# Side-chain replacements in a minibinder for a tetratricopeptide repeat protein

The target is a tetratricopeptide repeat protein from Rhodobacterales.

Target sequence: MGLQMNILCYFVSTLFVTVGLAQPAHAQSSINDLMNDLNSSGPVEAKRLSREIERLWSQSGSVSIDLLLRRGREATEAGDFDVAIEHLTAVTDHAPNFAEGWHARATAFYLKGLYGPALDDLQKALLLNPNNYNAIFGLGMMLTEFGDLDRAEQAFSQVIDLNPNHENASNALERLTMDGIGREL

Starting binder: MVDASKFSRVEMIAVMKEIFKQLNPEQKEEFKEIIQEYLDFVDETPLDGEERRQALAALLTYLQEKFQ

The predicted pose of the binder on its target:
């Protein structure tokens, strides 16, 4: 009767935990309130919260700047990194206090392999928004490229501290930690 | 015995590290082989986030049964 430990029990227990009590948020939530909720949420609610947080982070207060940001991101997704950097430079020039402009340009620089400019822009983005877990994740990826695996693990751990359900950071941290265990003698 | 279904992936990895520290050298080599089989599995198998968590939980359960 005290047998709680077998692989089937764990899978069955996971399958039977299905009741969530979703409460609609009727008050306007600030980004800080959403970040606090994100930190304590489960995976399904975390997807909703992170999408809302990231949407709010993408709002510069200017329709023109928001359009340039979207164009830059679309160009990045298409692999047109020179076009992306052109659009996103217009964002950073005209809205230098808009953290997401710097973060988006850092991403384009990183994917183009220009790691110096990528790091400079990430530093600016994180100065303006230190809670941007996606920018911290990008830093972790760059540190991995540099071979600084200790700092990369710290960066990914910080992402998870802010967003415990961040899948890419969880995968990256798991990989780095498991590789470390595998190499120890 | 730890109920892995209640742990985050980070917490499960921390438990695995603590198990590893308690092992003698022969057990440490066996542990490393099991970890490498897991890593090969997740490299070869497309898993979503929940499937990845379940695979890690299964690994932790196996390691606990084998080494504790």
């Amino acid at each position: 009767m005290g047998l709680q430990m077998n692989i089937l029990c764990y899978f069955v227990s996971t399958l039977f935990v299905t009741v969530g009590l979703a409460q609609p948020a009727h008050a306007q939530s600030s980004i800080n309130d959403l970040m606090n909720d994100l930190n304590s949420s489960g995976p399904v609610e975390a997807k909703r919260l992170s999408r809302e947080i990231e949407r709010l982070w993408s709002q510069s207060g200017s329709v023109s700047i928001d359009l340039l940001l979207r164009r830059g991101r679309e160009a990045t997704e298409a692999g047109d990194f020179d076009v992306a950097i052109e659009h996103l430079t217009a964002v950073t020039d005209h809205a230098p206090n808009f953290a997401e402009g710097w973060h988006a340009r850092a991403t384009a620089f990183y994917l183009k392999g220009l790691y110096g400019p990528a790091l400079d822009d990430l530093q600016k983005a994180l100065l303006l928004n230190p809670n941007n877990y996606n920018a911290i994740f990008g830093l972790g990826m760059m540190l991995t490229e540099f071979g600084d695996l200790d700092r990369a693990e710290q960066a990914f751990s910080q992402v998870i501290d802010l967003n415990p359900n961040h899948e890419n950071a969880s995968n990256a941290l798991e990989r780095l930690t498991m590789d470390g265990i595998g190499r120890e003698l | 015995m730890v109920d892995a279904s209640k742990f985050s992936r980070v917490e499960m990895i921390a438990v695995m590290k603590e198990i590893f520290k308690q092992l003698n050298p022969e057990q440490k080599e066996e542990f490393k082989e099991i970890i490498q089989e897991y890593l090969d599995f997740v490299d070869e198998t497309p898993l979503d986030g929940e499937e990845r968590r379940q695979a890690l939980a299964a690994l932790l359960t196996y390691l606990q049964e084998k080494f504790q």

All structures and binding effects here are computed predictions, not experimental measurements.

## Mutant 1

Q: How does the binder with Thr61 to Ile stack up against the starting design on predicted binding?

A: Roughly level. Neither side chain makes a lasting target contact from this spot on helix 3, which may explain the indifference. The starting design stays.

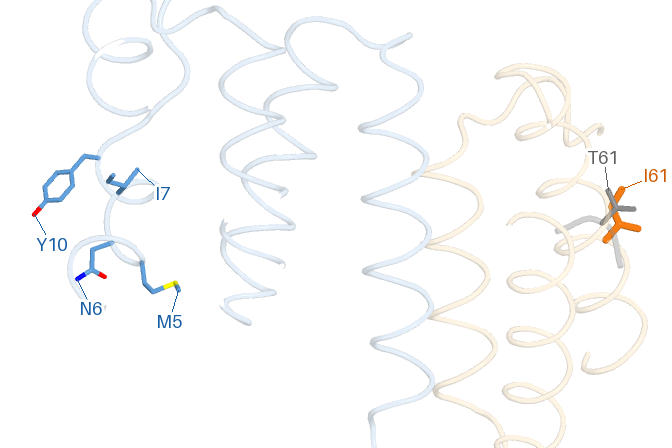
Thr61 to Ile, with the old side chain gray, the new one orange, and target Met5, Asn6, Ile7 and Tyr10 blue. Throughout, dashed lines are the polar contacts of just the one model drawn; some don't hold up in repeat predictions, and the text doesn't count them.

## Mutant 2

Q: What happens to predicted binding with Tyr38 to Glu?

A: It goes down. On helix 2, Tyr38 hydrogen-bonds to target Glu174 and rests against both Glu174 and Met178. The mutant cannot be placed reliably, but losing the ring and bringing an acid near Glu174 are plausible costs.

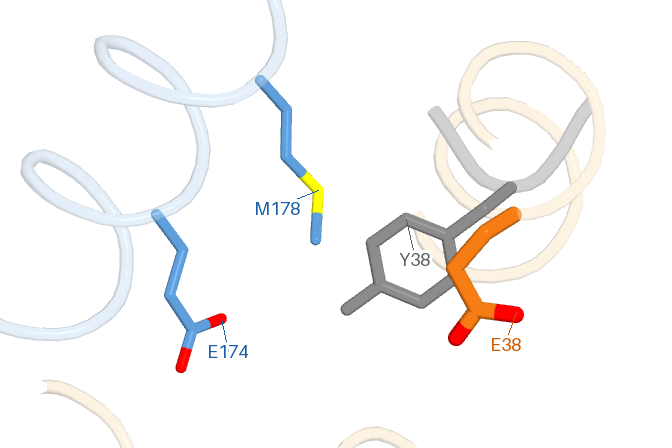
Tyr38 to Glu, with target Glu174 and Met178.

## Mutant 3

Q: Does Leu39 to Met reduce how well the binder holds the target?

A: No, the predicted hold becomes firmer. Leu39, on helix 2, touches target Met178. The longer, more flexible Met also reaches target Arg175, which may account for the gain, although the binder shifts and its Met16 loses packing against Met178. Met39 is carried forward.

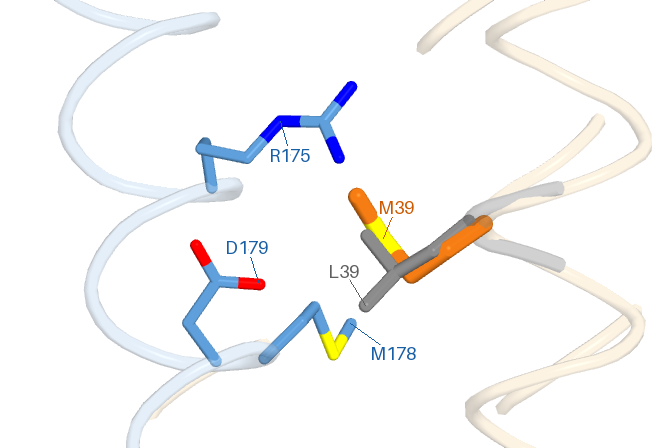
Leu39 to Met, with target Arg175, Met178 and Asp179.

## Mutant 4

Q: Is predicted binding increased, decreased or unchanged by Leu56 to Arg?

A: Greatly decreased. Leu56, on helix 3, only grazes target Glu174 and Met178. A long, charged side chain may be hard to fit here, but the modelled complex is too uncertain to show why.

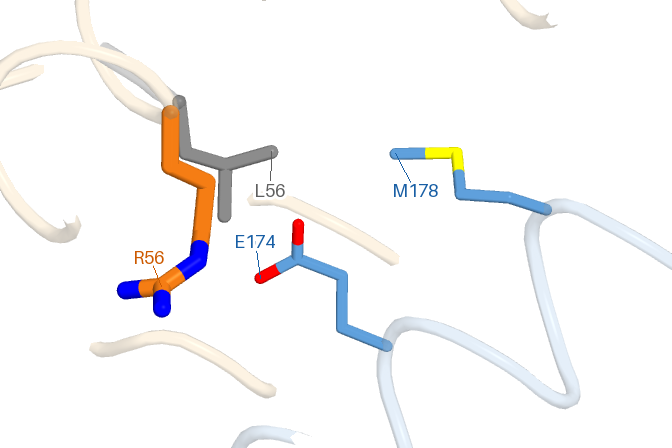
Leu56 to Arg, overlaid on the earlier design's pose, with target Glu174 and Met178.

## Mutant 5

Q: What is Met16 to Arg likely to do to binding?

A: It is predicted to diminish it sharply. Met16, on helix 1, lies at the edge of contact with target Met178. No dependable arrangement emerges for the mutant, though a charge probably suits this nonpolar neighbour poorly.

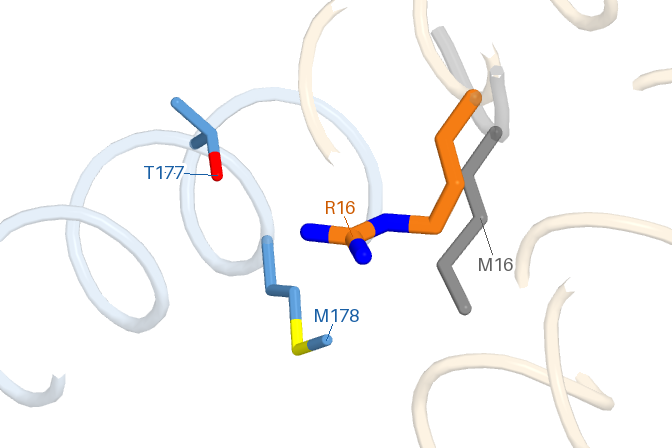
Met16 to Arg, with target Thr177 and Met178.

## Mutant 6

Q: Does Asp43 to Tyr leave predicted binding better or worse than in the best design so far?

A: Worse. Asp43, on helix 2, forms a salt bridge with target Arg175. Tyr hydrogen-bonds to that arginine and leans against it, but these neutral contacts apparently do not make up for the charge pair.

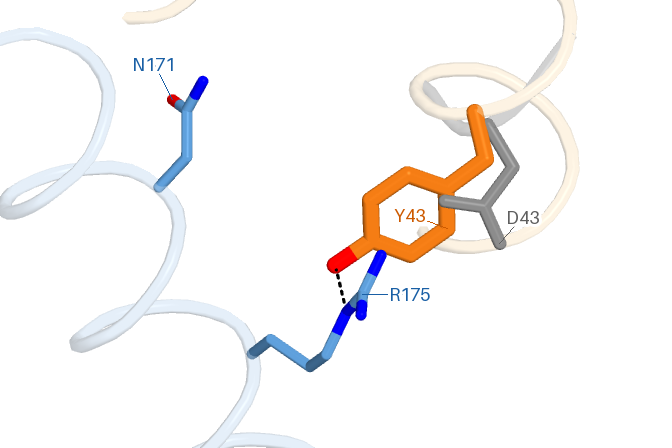
Asp43 to Tyr, with target Asn171 and Arg175 and the old binder overlaid on the new pose.

## Mutant 7

Q: How does Val10 to Phe stack up against the best design so far on predicted binding?

A: Roughly level. This helix 1 position trades contact with target Ile160 for Leu173. Binder Met16 regains packing against target Met178, while binder Lys17 loses a salt bridge to Glu153 and binder Lys32 loses packing against Glu184. Gains and losses may cancel, and Val10 stays.

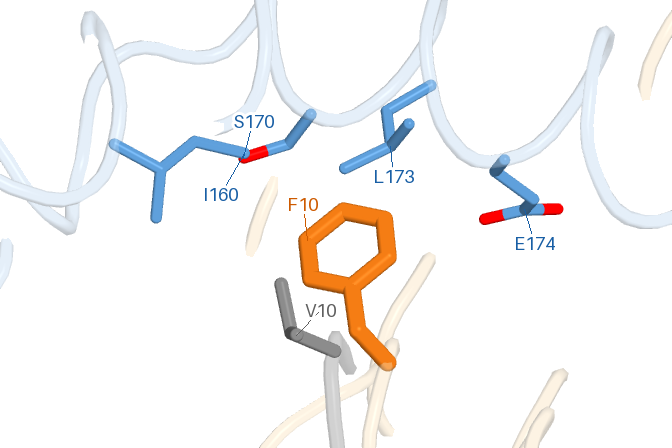
Val10 to Phe, with target Ile160, Ser170, Leu173 and Glu174.

## Mutant 8

Q: What happens to predicted binding with Tyr38 to Asn?

A: It goes down. As with Glu, the mutant's placement is uncertain. Asn is neutral, so charge repulsion cannot explain both results. The likelier shared cause is losing the tyrosine's reach across target Glu174 and Met178.

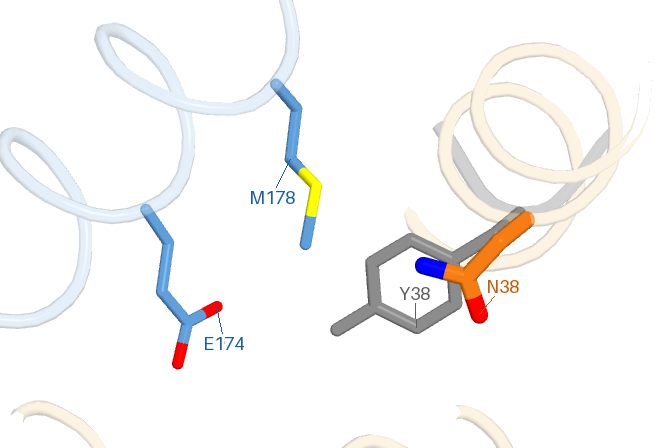
Tyr38 to Asn, with target Glu174 and Met178.

## Mutant 9

Q: Does Arg9 to Met loosen the binder's hold on the target?

A: Yes, the predicted hold is reduced. On helix 1, Arg9 touches target Ser170, hydrogen-bonds to Asn171 and forms a salt bridge with Glu174. Met keeps only the Ser170 contact. The lost polar links seem to outweigh renewed packing between binder Met16 and target Met178.

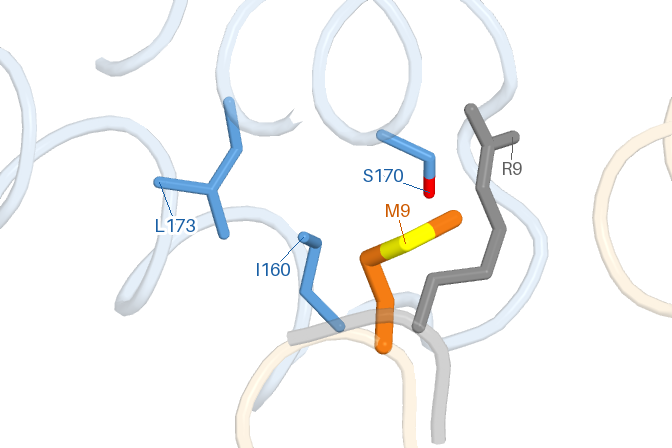
Arg9 to Met, with target Ile160, Ser170 and Leu173 and the old binder overlaid on the new pose.

## Mutant 10

Q: Is predicted binding increased, decreased or unchanged by Met16 to Ile?

A: Greatly increased. Where Met only brushes target Met178, Ile settles against it. A branched, less flexible nonpolar side chain seems to suit this surface, even though binder Lys32 loses packing against target Glu184. Ile16 is carried forward with Met39.

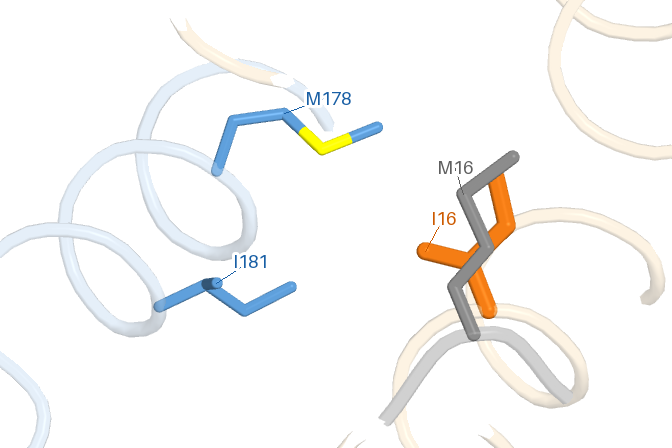
Met16 to Ile, with target Met178 and Ile181.

## Mutant 11

Q: With Ile16 now in the binder, what is Leu56 to Arg likely to do to binding?

A: It is again predicted to diminish it sharply. In place of leucine's faint contacts, Arg56 hydrogen-bonds to target Asn171 and lies against Glu174, forming a salt bridge. Binder Arg9 loses its bonds to those same residues, suggesting that the two arginines compete.

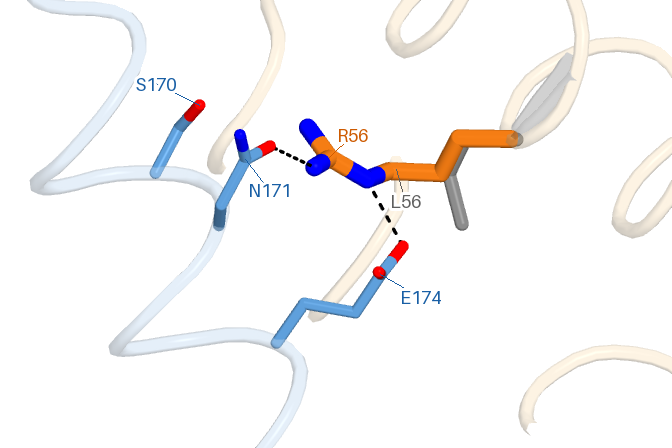
Leu56 to Arg, with target Ser170, Asn171 and Glu174 and the old binder overlaid on the new pose.

## Mutant 12

Q: Does Leu56 to Asn leave predicted binding better or worse than in the best design so far?

A: Neither; it looks about equal. Asn adds a hydrogen bond to target Glu174, while binder Tyr38 stops packing against that residue. Polarity seems tolerable here, pointing to size or charge as the trouble with Arg. Leu56 stays.

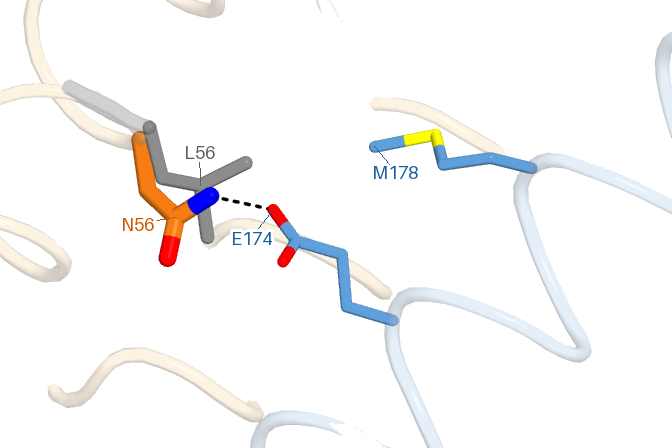
Leu56 to Asn, with target Glu174 and Met178.

## Mutant 13

Q: How does Ile13 to Leu stack up against the best design so far on predicted binding?

A: Ahead of it. Ile13, on helix 1, meets target Glu174 and Thr177. Leu keeps both and adds target Leu173 as the binder shifts. Branching farther from the backbone may fit this stretch of target helix better. Leu13 is carried forward.

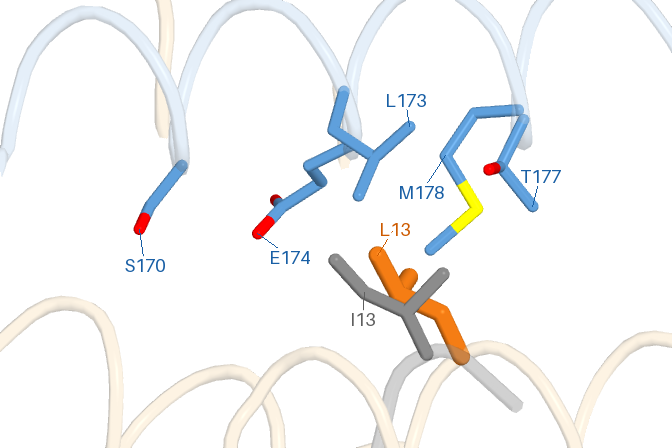
Ile13 to Leu, with target Ser170, Leu173, Glu174, Thr177 and Met178.

## Mutant 14

Q: What happens to predicted binding with Leu13 to Ala?

A: It goes down. Ala keeps target Thr177 but appears too short for Leu173 and Glu174, and binder Tyr38 loses contact with target Met178. Added packing by binder Arg9 against Asn171 and binder Leu56 against Glu174 does not compensate.

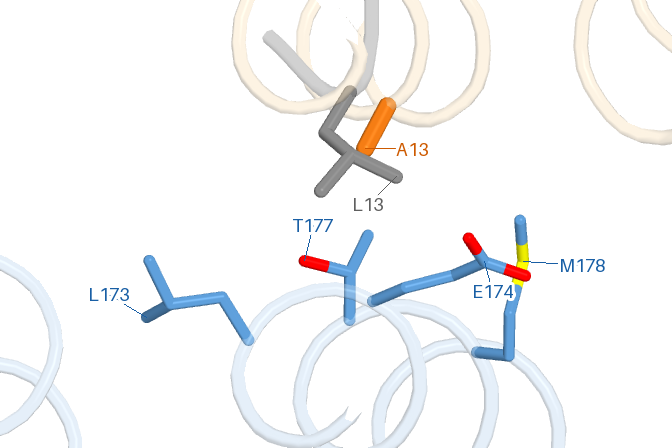
Leu13 to Ala, with target Leu173, Glu174, Thr177 and Met178.

## Mutant 15

Q: Does Arg52 to Val reduce how well the binder holds the target?

A: Yes, the predicted hold is reduced. From helix 3, Arg52 lies against target Asn171 and forms a salt bridge with Glu174. Short, uncharged Val scarcely reaches Glu174, so the missing charge pair and packing probably explain the drop.

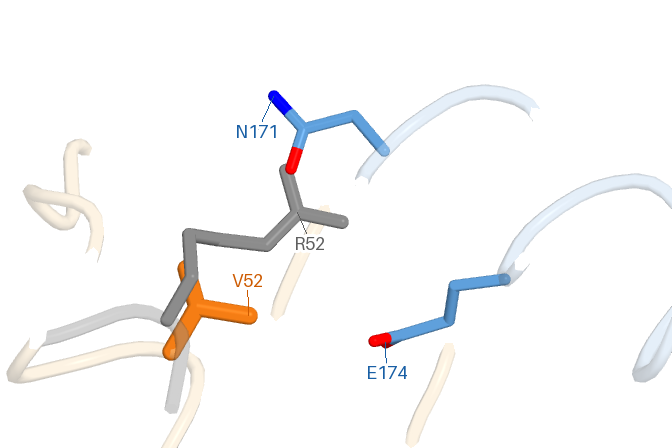
Arg52 to Val, with target Asn171 and Glu174.

## Mutant 16

Q: What is Phe20 to Met likely to do to binding?

A: It is predicted to diminish it. Phe20, on helix 1, covers target Ile181 and Glu184, whereas Met touches Ile181 and Leu185. The binder moves, its Lys32 loses a hydrogen bond to the Glu184 backbone, and its Arg52 loses packing against target Asn171. The rigid ring may help seat the whole binder.

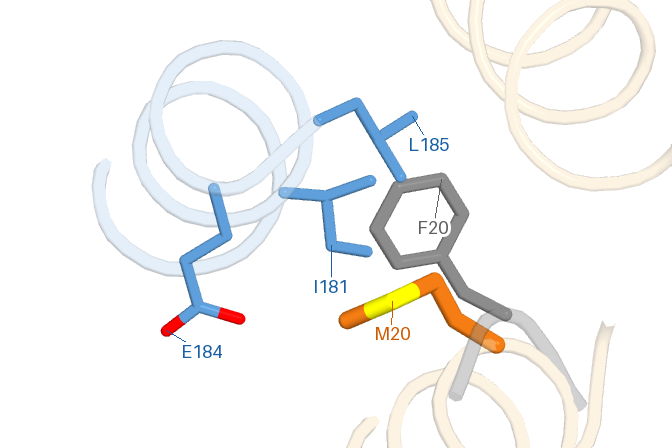
Phe20 to Met, with target Ile181, Glu184 and Leu185.

## What the target wants from a binder

The best design overall combines Ile13 to Leu, Met16 to Ile and Leu39 to Met. Its interface is modelled with confidence, and its predicted binding is far better than that of the starting design.

Final binder: MVDASKFSRVEMLAVIKEIFKQLNPEQKEEFKEIIQEYMDFVDETPLDGEERRQALAALLTYLQEKFQ

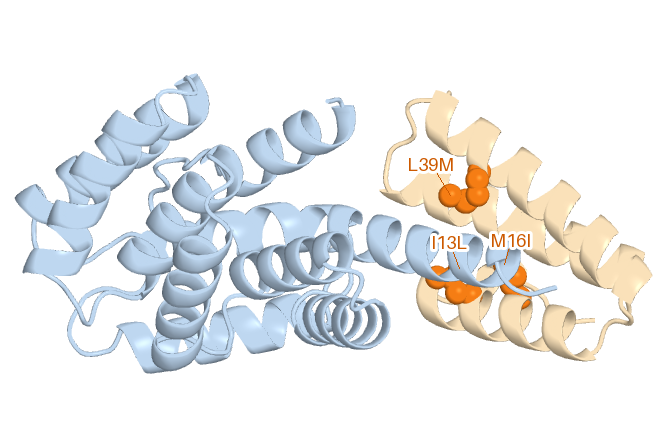
The final complex, with the target pale blue, the binder pale orange and the side chains that differ from the start as orange spheres.

The predictions favor well-fitted nonpolar side chains along the target surface from Leu173 to Ile181: Leu at binder position 13, Ile at 16, Phe at 20 and Met at 39. Ile16 brings the largest predicted gain, yet is not among the final model's steady contacts, so packing against the target may not fully explain it.

They also favor binder Arg9 and Arg52 paired with target Glu174, binder Asp43 paired with target Arg175, and binder Tyr38 spanning target Glu174 and Met178. Binder Lys17, Phe31, Lys32, Ile35 and Gly49 make contacts too, but are untested. Phe at 10, Asn at 56 and Ile at 61 make little difference.

The predictions weigh most heavily against Arg at 16 or 56. They also disfavor shrinking position 13 to Ala, giving up the rings at 20 and 38, and replacing the charged side chains at 9, 43 or 52 with neutral ones.